# Substitutions in a minibinder against a Pseudomonas cation transporter

Target, a Pseudomonas cation transporter: MTLNIQDLTKHVKDKKVDELDLISMEGGSYVLHALVNGKSVPVQGSTGEPLHVASLEEARKVLSAVPDVKLFMTQAVAHDEMVGLDSVQPESSRHEIPLRSSL

Starting binder: MSRRERLERVSYRLGLAQLLRAFHNEGKIEPEDIEEYVNYYTREIPESDPYVRRLRRFVRALKRGDRRRARRIIERVVRDLARERRRLRQ

Backbone model:
Amino acid sequence: MTLNIQDLTKHVKDKKVDELDLISMEGGSYVLHALVNGKSVPVQGSTGEPLHVASLEEARKVLSAVPDVKLFMTQAVAHDEMVGLDSVQPESSRHEIPLRSSL
Amino acid sequence: MSRRERLERVSYRLGLAQLLRAFHNEGKIEPEDIEEYVNYYTREIPESDPYVRRLRRFVRALKRGDRRRARRIIERVVRDLARERRRLRQ
């Protein structure tokens, strides 16, 4: 299941979205997911591709019509180059950020 | 291919692999949606490329529900790419 921005906006208005997750990738871009009914659902761009934003500011512009909902930022990049062991990689870091920029 | 170009390639591939690992570890994203990410971000890489072939094995393991095999595959892809990037940065 995937959502475009219009679908996302409607689902948030209907209280079906528990949170949004802006997931950073190596190379300075982000993808967006919505937590719906226990599932993390990709948000799509206008032609069905994964929604791809270059910055938090761009993400906020794209989300401008979306009602208040919790927004998290998740860094998918781990310290893989710093670990000399064959152990499980450290978990991604995740923190809540404001949906709207201040001033 | 220049060192800068190789470094950019490996960084791109590592970033996708880390994203896929994060999706798998969270366990809330459907395998079909993970497959769409693989399809999209490897669309300009030949299907014969060992990187793409490893990611296809990862997706197949996810679709079969073989979580341990899927984890093992993606962790090794990440490890190998991280090692390669380290070598290119020296």

All structures here are modeled, and every effect on binding is a prediction drawn from them, not a measurement.

## Design 1: Q18K, I29E, Y37W, R85K

Here Q18K, I29E, Y37W and R85K are examined together, and they diminish predicted binding. The binder shifts on the target. In helix 2, Y37 touches target V31, H33, P42 and P50 and hydrogen-bonds to H33, whereas W37 lies against target H33, S40 and P42 and bonds to the S40 backbone. Loop residue 29 loses its packing on target H33. K18 forms salt bridges with target E26 and D80, while K85 keeps only one of arginine's two. The added charge pairs apparently fail to offset the disturbed packing.

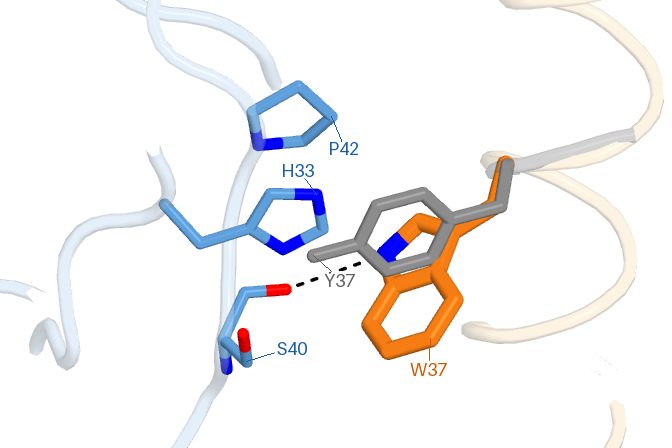
Y37W near target H33, S40 and P42, with the old binder laid onto the new pose, the old side chain gray, the new one orange and target residues blue. Throughout, dashed lines are the polar contacts of just the one model drawn; the description keeps to bonds found in a majority of the models.

## Design 2: E75K

For the E75K variant, predicted binding persists essentially unchanged. In helix 4, E75 only grazes target V88 and Q89, and K75 gains a salt bridge to target E91. Water competes well for exposed charges, which may explain the lack of benefit. The parent sequence stays.

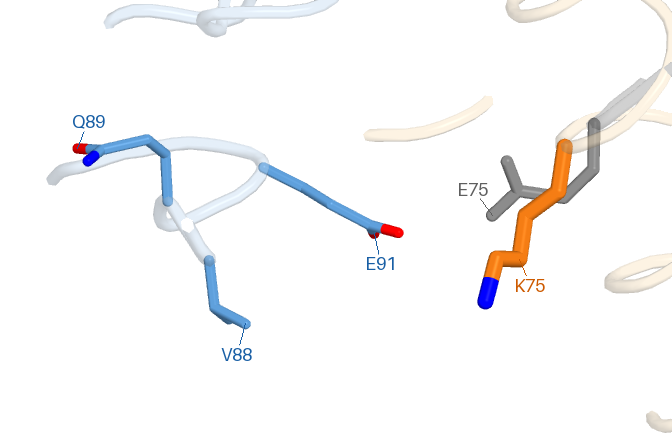
E75K with target V88, Q89 and E91.

## Design 3: G15W, Y37L

Carrying G15W and Y37L, this binder is predicted to underperform the parent sequence. W15 adds bulk to helix 1, contacting target M25 and V31 and hydrogen-bonding to the S24 backbone. L37 keeps only target P42 of tyrosine's partners. The pose moves, and binder K28 loses its backbone hydrogen bond with target S40. Either substitution could be responsible.

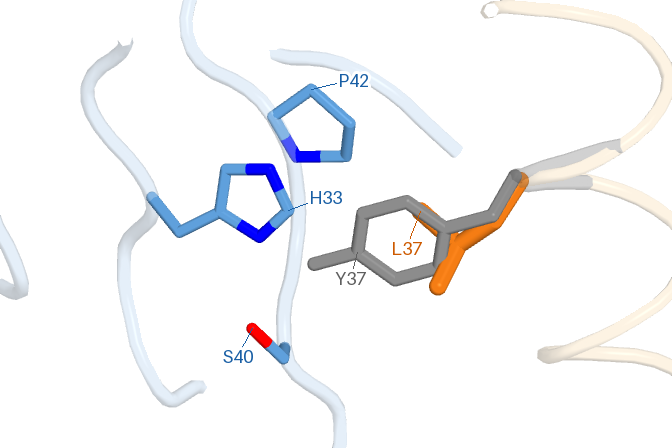
Y37L with target H33, S40 and P42, the old binder laid onto the new pose.

## Design 4: L16F, R21E, E26Q, Y37S

Swapped into the parent sequence, L16F, R21E, E26Q and Y37S severely impair predicted binding. No reliable complex emerges, so only the old contacts offer clues. Serine cannot cover the surface that Y37 does, and R21E reverses a charge paired with target D80. Both may outweigh any relief from neutralizing binder E26 beside target D21.

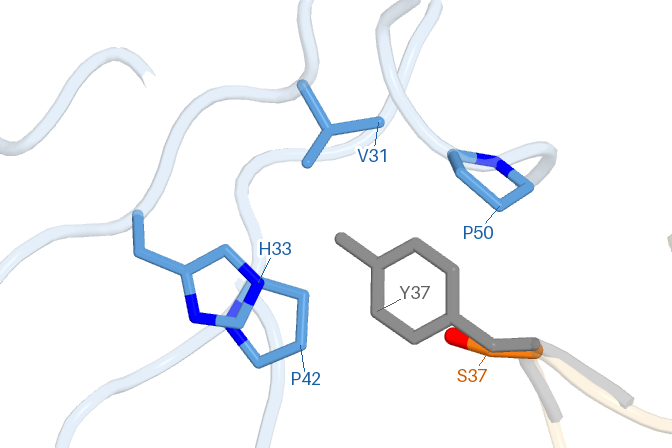
Y37S laid onto the parent's pose, with target V31, H33, P42 and P50.

## Design 5: E30Y, R85M

Bearing E30Y and R85M, the binder is predicted to bind more strongly. Loop residue 30 gives up its salt bridge to target K39 but still lies against that lysine, whose hydrocarbon stem can suit an aromatic ring. In helix 4, M85 trades salt bridges with target E26 and E81 for contact with G84. Those charge pairs appear dispensable, though the gain cannot be assigned to either substitution. This becomes the parent sequence.

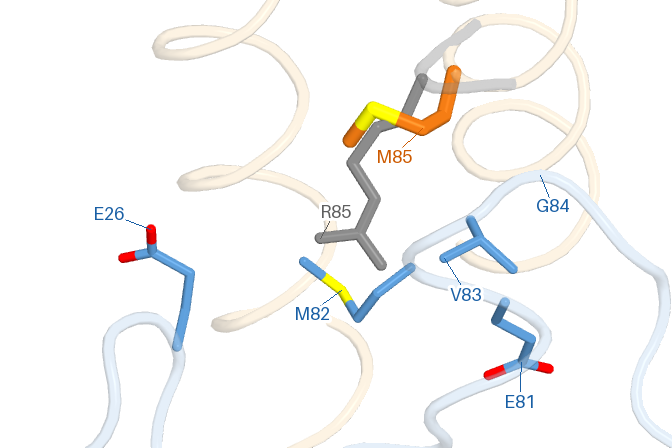
R85M with target E26, E81, M82, V83 and G84.

## Design 6: L19E

Here L19E is examined, and it sharply diminishes predicted binding. L19, in helix 1, rests on target I23 and M25, and the variant has no dependable pose. With these neighboring residues, a carboxylate probably finds too little compensation for shedding water against a nonpolar patch.

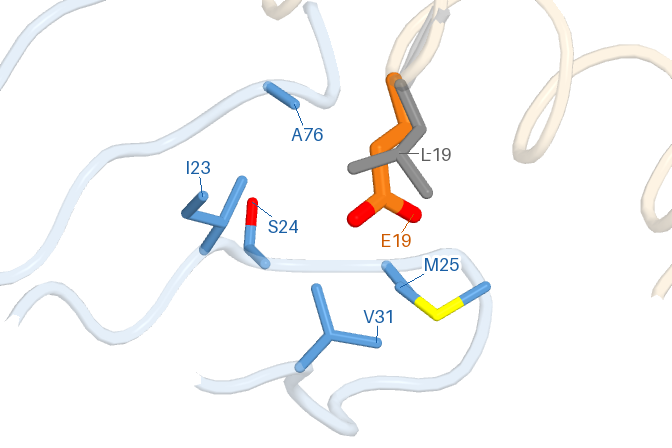
L19E laid onto the parent's pose, with target I23, S24, M25, V31 and A76.

## Design 7: Y41F, R86F

For the Y41F and R86F variant, predicted binding holds roughly level. F41, in helix 2, loses tyrosine's hydrogen bond to target H52 but packs against M25, V31 and H52. F86 still touches target G84, without arginine's bond to its backbone. Neither hydrogen bond seems essential. The parent sequence is retained.

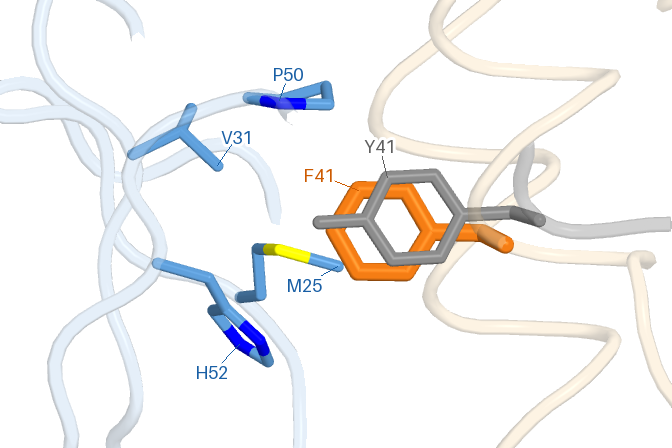
Y41F with target M25, V31, P50 and H52.

## Design 8: D33N

With D33N, this binder is predicted to outperform the parent sequence. The helix 2 residue keeps its contact with target P42 and gains a hydrogen bond to the backbone of target M1. A small polar side chain seems well suited to reaching this chain end. N33 is carried forward.

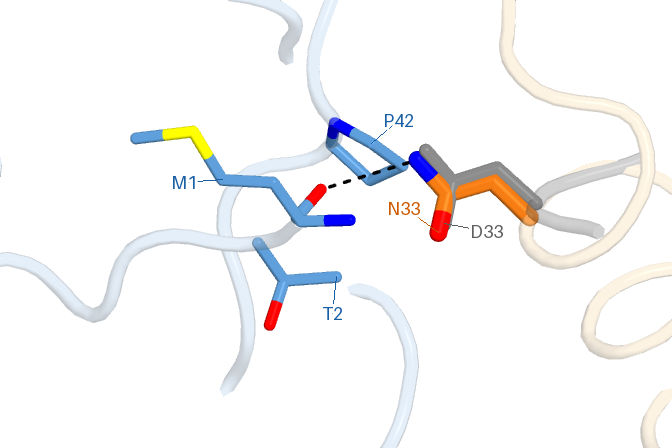
D33N with target M1, T2 and P42.

## Design 9: Y12F, L14F, F23I, Y37F

Introduced together, Y12F, L14F, F23I and Y37F greatly impair predicted binding, leaving no trustworthy pose. In the parent sequence, Y12 is marginal and L14 touches target M82, while F23 and Y37 both contact target H33. Removing one ring and the other's hydroxyl plausibly undermines that site, although neither change is isolated.

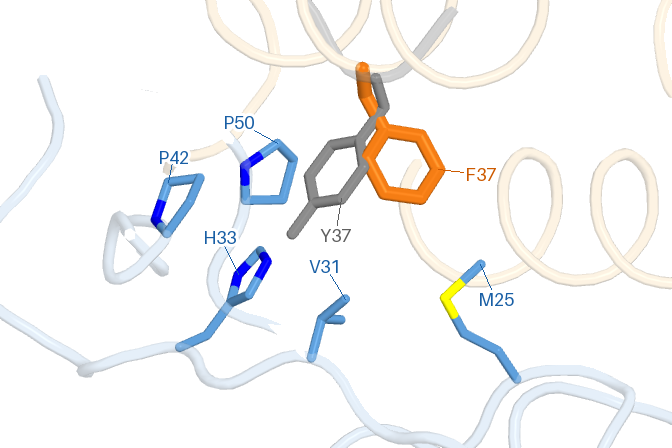
Y37F laid onto the parent's pose, with target M25, V31, H33, P42 and P50.

## Design 10: S11N, Q18E

Bearing S11N and Q18E in helix 1, the binder is expected to bind far less strongly. N11 loses serine's hydrogen bond to target E26. Q18 touches target V77 and hydrogen-bonds to E81 and the A78 backbone, whereas E18 loses these contacts and sits near target E26. Binder R21 also loses its salt bridge to target E81. Repulsion within this acidic region is a likely contributor.

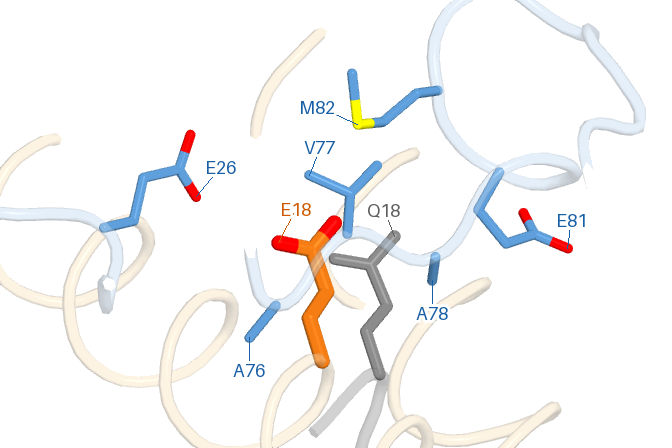
Q18E with target E26, A76, V77, A78, E81 and M82.

## Design 11: H24F

Here H24F is examined, and predicted binding is diminished by it. Neither side chain at this helix 1 position contacts the target consistently, and the contacts do not explain the decline.

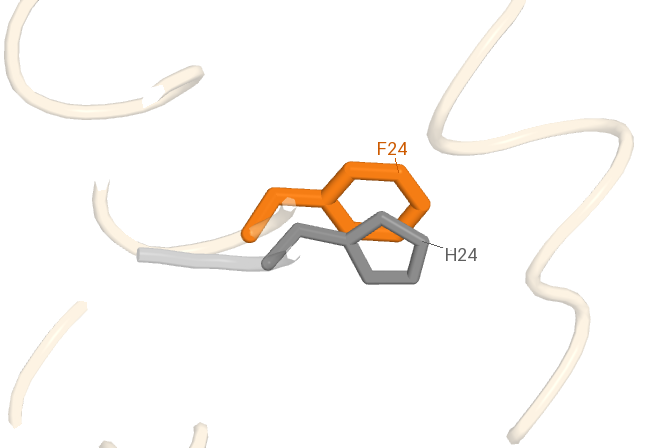
H24F, with no target residue close enough to draw.

## Design 12: E36W

For the E36W variant, predicted binding improves. E36, in helix 2, barely reaches target T2. W36 spreads over target T2, P42, Q44, E49 and P50 and hydrogen-bonds to the G48 backbone. The indole probably suits this site by combining a broad face with a hydrogen-bond donor, and it also removes an acid near target E49. W36 joins the parent sequence.

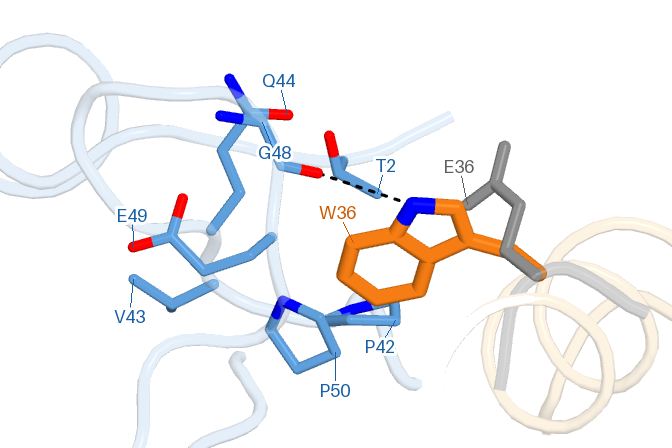
E36W with target T2, P42, V43, Q44, G48, E49 and P50.

## Design 13: Q18K, A22L, Y30D, R83K

Carrying Q18K, A22L, Y30D and R83K, this binder roughly matches the parent sequence in predicted binding. K18 exchanges glutamine's hydrogen bonds for a salt bridge to target D80, and D30 pairs with target K39. In helix 1, L22 adds target T74 to alanine's contact with A76. Binder residues 83 and 21 lose salt bridges to target D86 and E81, respectively. Gains and losses may cancel, and none of these substitutions is kept.

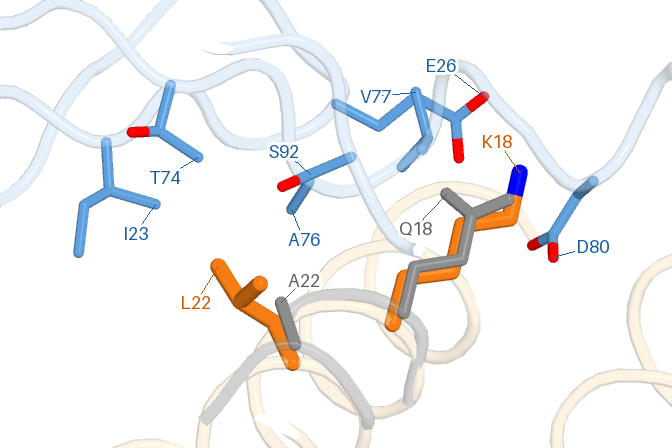
Q18K and A22L with target I23, E26, T74, A76, V77, D80 and S92.

## Design 14: G15R

Swapped into the parent sequence, G15R does little to alter predicted binding. Glycine scarcely meets target E26, while arginine lies against E26 and M82 without a salt bridge. Binder S11 loses its packing on target E26, so one contact may simply replace another. G15 stays.

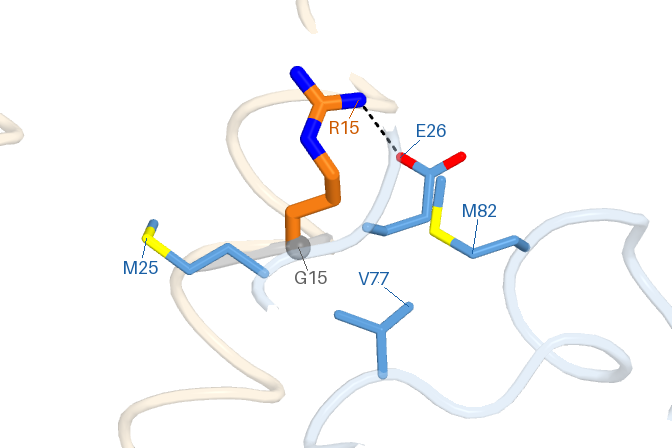
G15R with target M25, E26, V77 and M82.

## Design 15: R86L

Bearing R86L, the binder has about the same predicted affinity. Leucine preserves contact with target G84 but loses the backbone hydrogen bond. As with phenylalanine earlier, this suggests that the end of helix 4 is permissive. R86 stays.

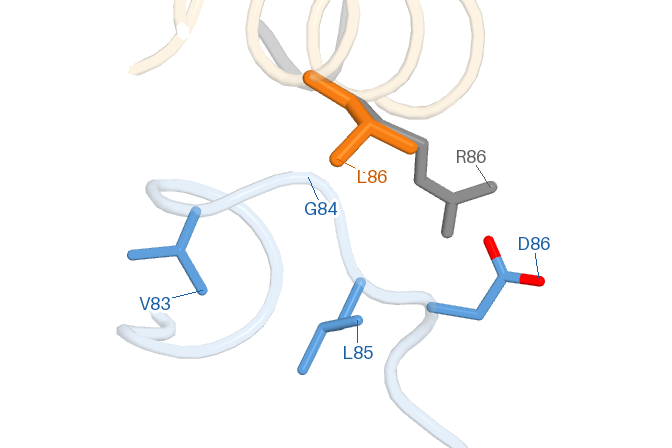
R86L with target V83, G84, L85 and D86.

## Design 16: S11Q, L19E, A22H, V78I

Here S11Q, L19E, A22H and V78I are examined, and predicted binding is largely unaffected. Residue 11 switches its hydrogen bond from target E26 to D80, H22 adds one to target S92, and I78 loses valine's contact with target E81. E19 touches target M25 and V77 and hydrogen-bonds to the E26 backbone. The earlier penalty for L19E therefore depends on context: this polar partner, the accompanying substitutions or the intervening N33 and W36 may compensate. The parent sequence stands.

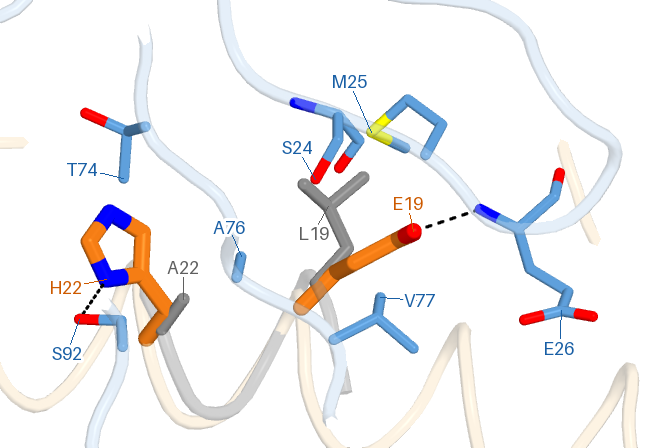
L19E and A22H with target S24, M25, E26, T74, A76, V77 and S92.

## Design 17: R21L, E26F, N33F, M85W

For the R21L, E26F, N33F and M85W variant, predicted binding deteriorates sharply. L21 forfeits the salt bridge to target E81, F26 only brushes target T74, and W85 finds no stable partner. F33 touches target M1, T2, V41 and P42 but loses the bond to the M1 backbone. The added hydrophobic bulk apparently cannot replace the polar contacts.

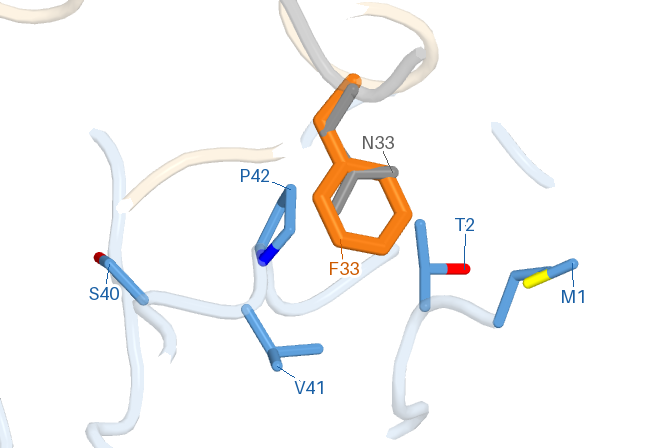
N33F with target M1, T2, S40, V41 and P42.

## Design 18: K28R, Y37F

With K28R and Y37F, this binder is predicted to fall far short of the parent sequence. R28 retains the loop's backbone bond with target S40 and touches L35, but approaches the positive target R94. F37 keeps target P42 and P50 while losing V31 and H33, including the hydrogen bond. The missing hydroxyl is a plausible cause, though repulsion at residue 28 may contribute.

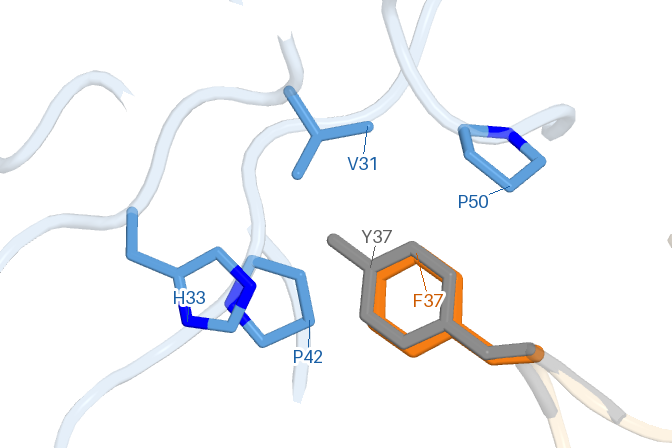
Y37F with target V31, H33, P42 and P50.

## Design 19: L16G, A22F, I29M, N33D

Swapped into the parent sequence, L16G, A22F, I29M and N33D boost predicted binding. F22 extends alanine's contact with target A76 to I23 and T74, and M29 reaches target P42 as well as H33 and S40. G16 makes little contact. The restored D33 keeps a hydrogen bond to the target M1 backbone, so that bond does not require asparagine. Broader nonpolar packing may explain the gain, and all four substitutions are kept.

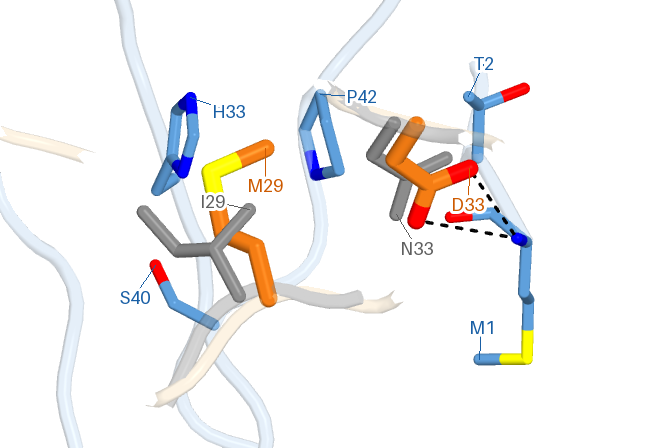
N33D and I29M with target M1, T2, H33, S40 and P42.

## What the predictions favor

Design 19 is the best overall, with a confidently modeled interface and far better predicted binding than the start. It differs from the start by L16G, A22F, I29M, E30Y, E36W and R85M.

Final binder: MSRRERLERVSYRLGGAQLLRFFHNEGKMYPEDIEWYVNYYTREIPESDPYVRRLRRFVRALKRGDRRRARRIIERVVRDLAREMRRLRQ

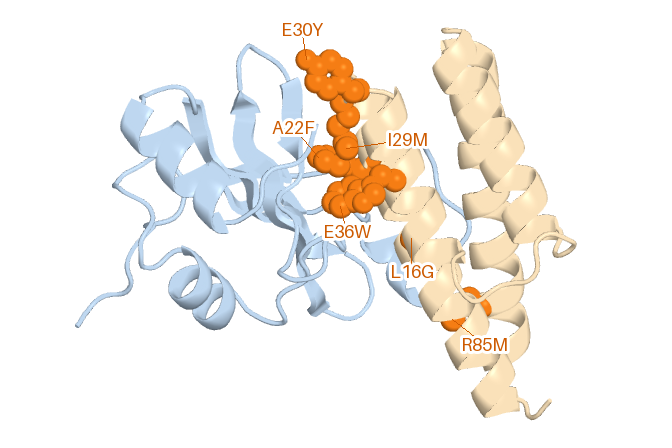
The final complex, with the target pale blue, the binder pale orange and side chains that differ from the start as orange spheres.

The predictions favor aromatic and nonpolar coverage of the target's strands and adjoining loops. In binder helix 2, W36 covers target P42 through P50, Y37 hydrogen-bonds to target H33, and rings at 40 and 41 meet target P50, H52 and M25. Position 33 suits a small polar residue that reaches the target M1 backbone. In helix 1, L19, F22 and F23 cover target I23, M25, V31, H33 and T74, while Q18 and R21 supply polar partners for target E81. The binder loop contributes M29 against target H33 and P42, Y30 against target K39, and a backbone bond from K28 to target S40.

The models argue against replacing Y37, since every design that does so fares worse, although always alongside other substitutions. They also disfavor H24F and designs with an acid at 18 or without R21, and they tolerate an acid at 19 only in a changed context. Extra salt bridges bring no clear predicted gain, whereas well-placed packing and hydrogen bonds to the target backbone accompany the improvements.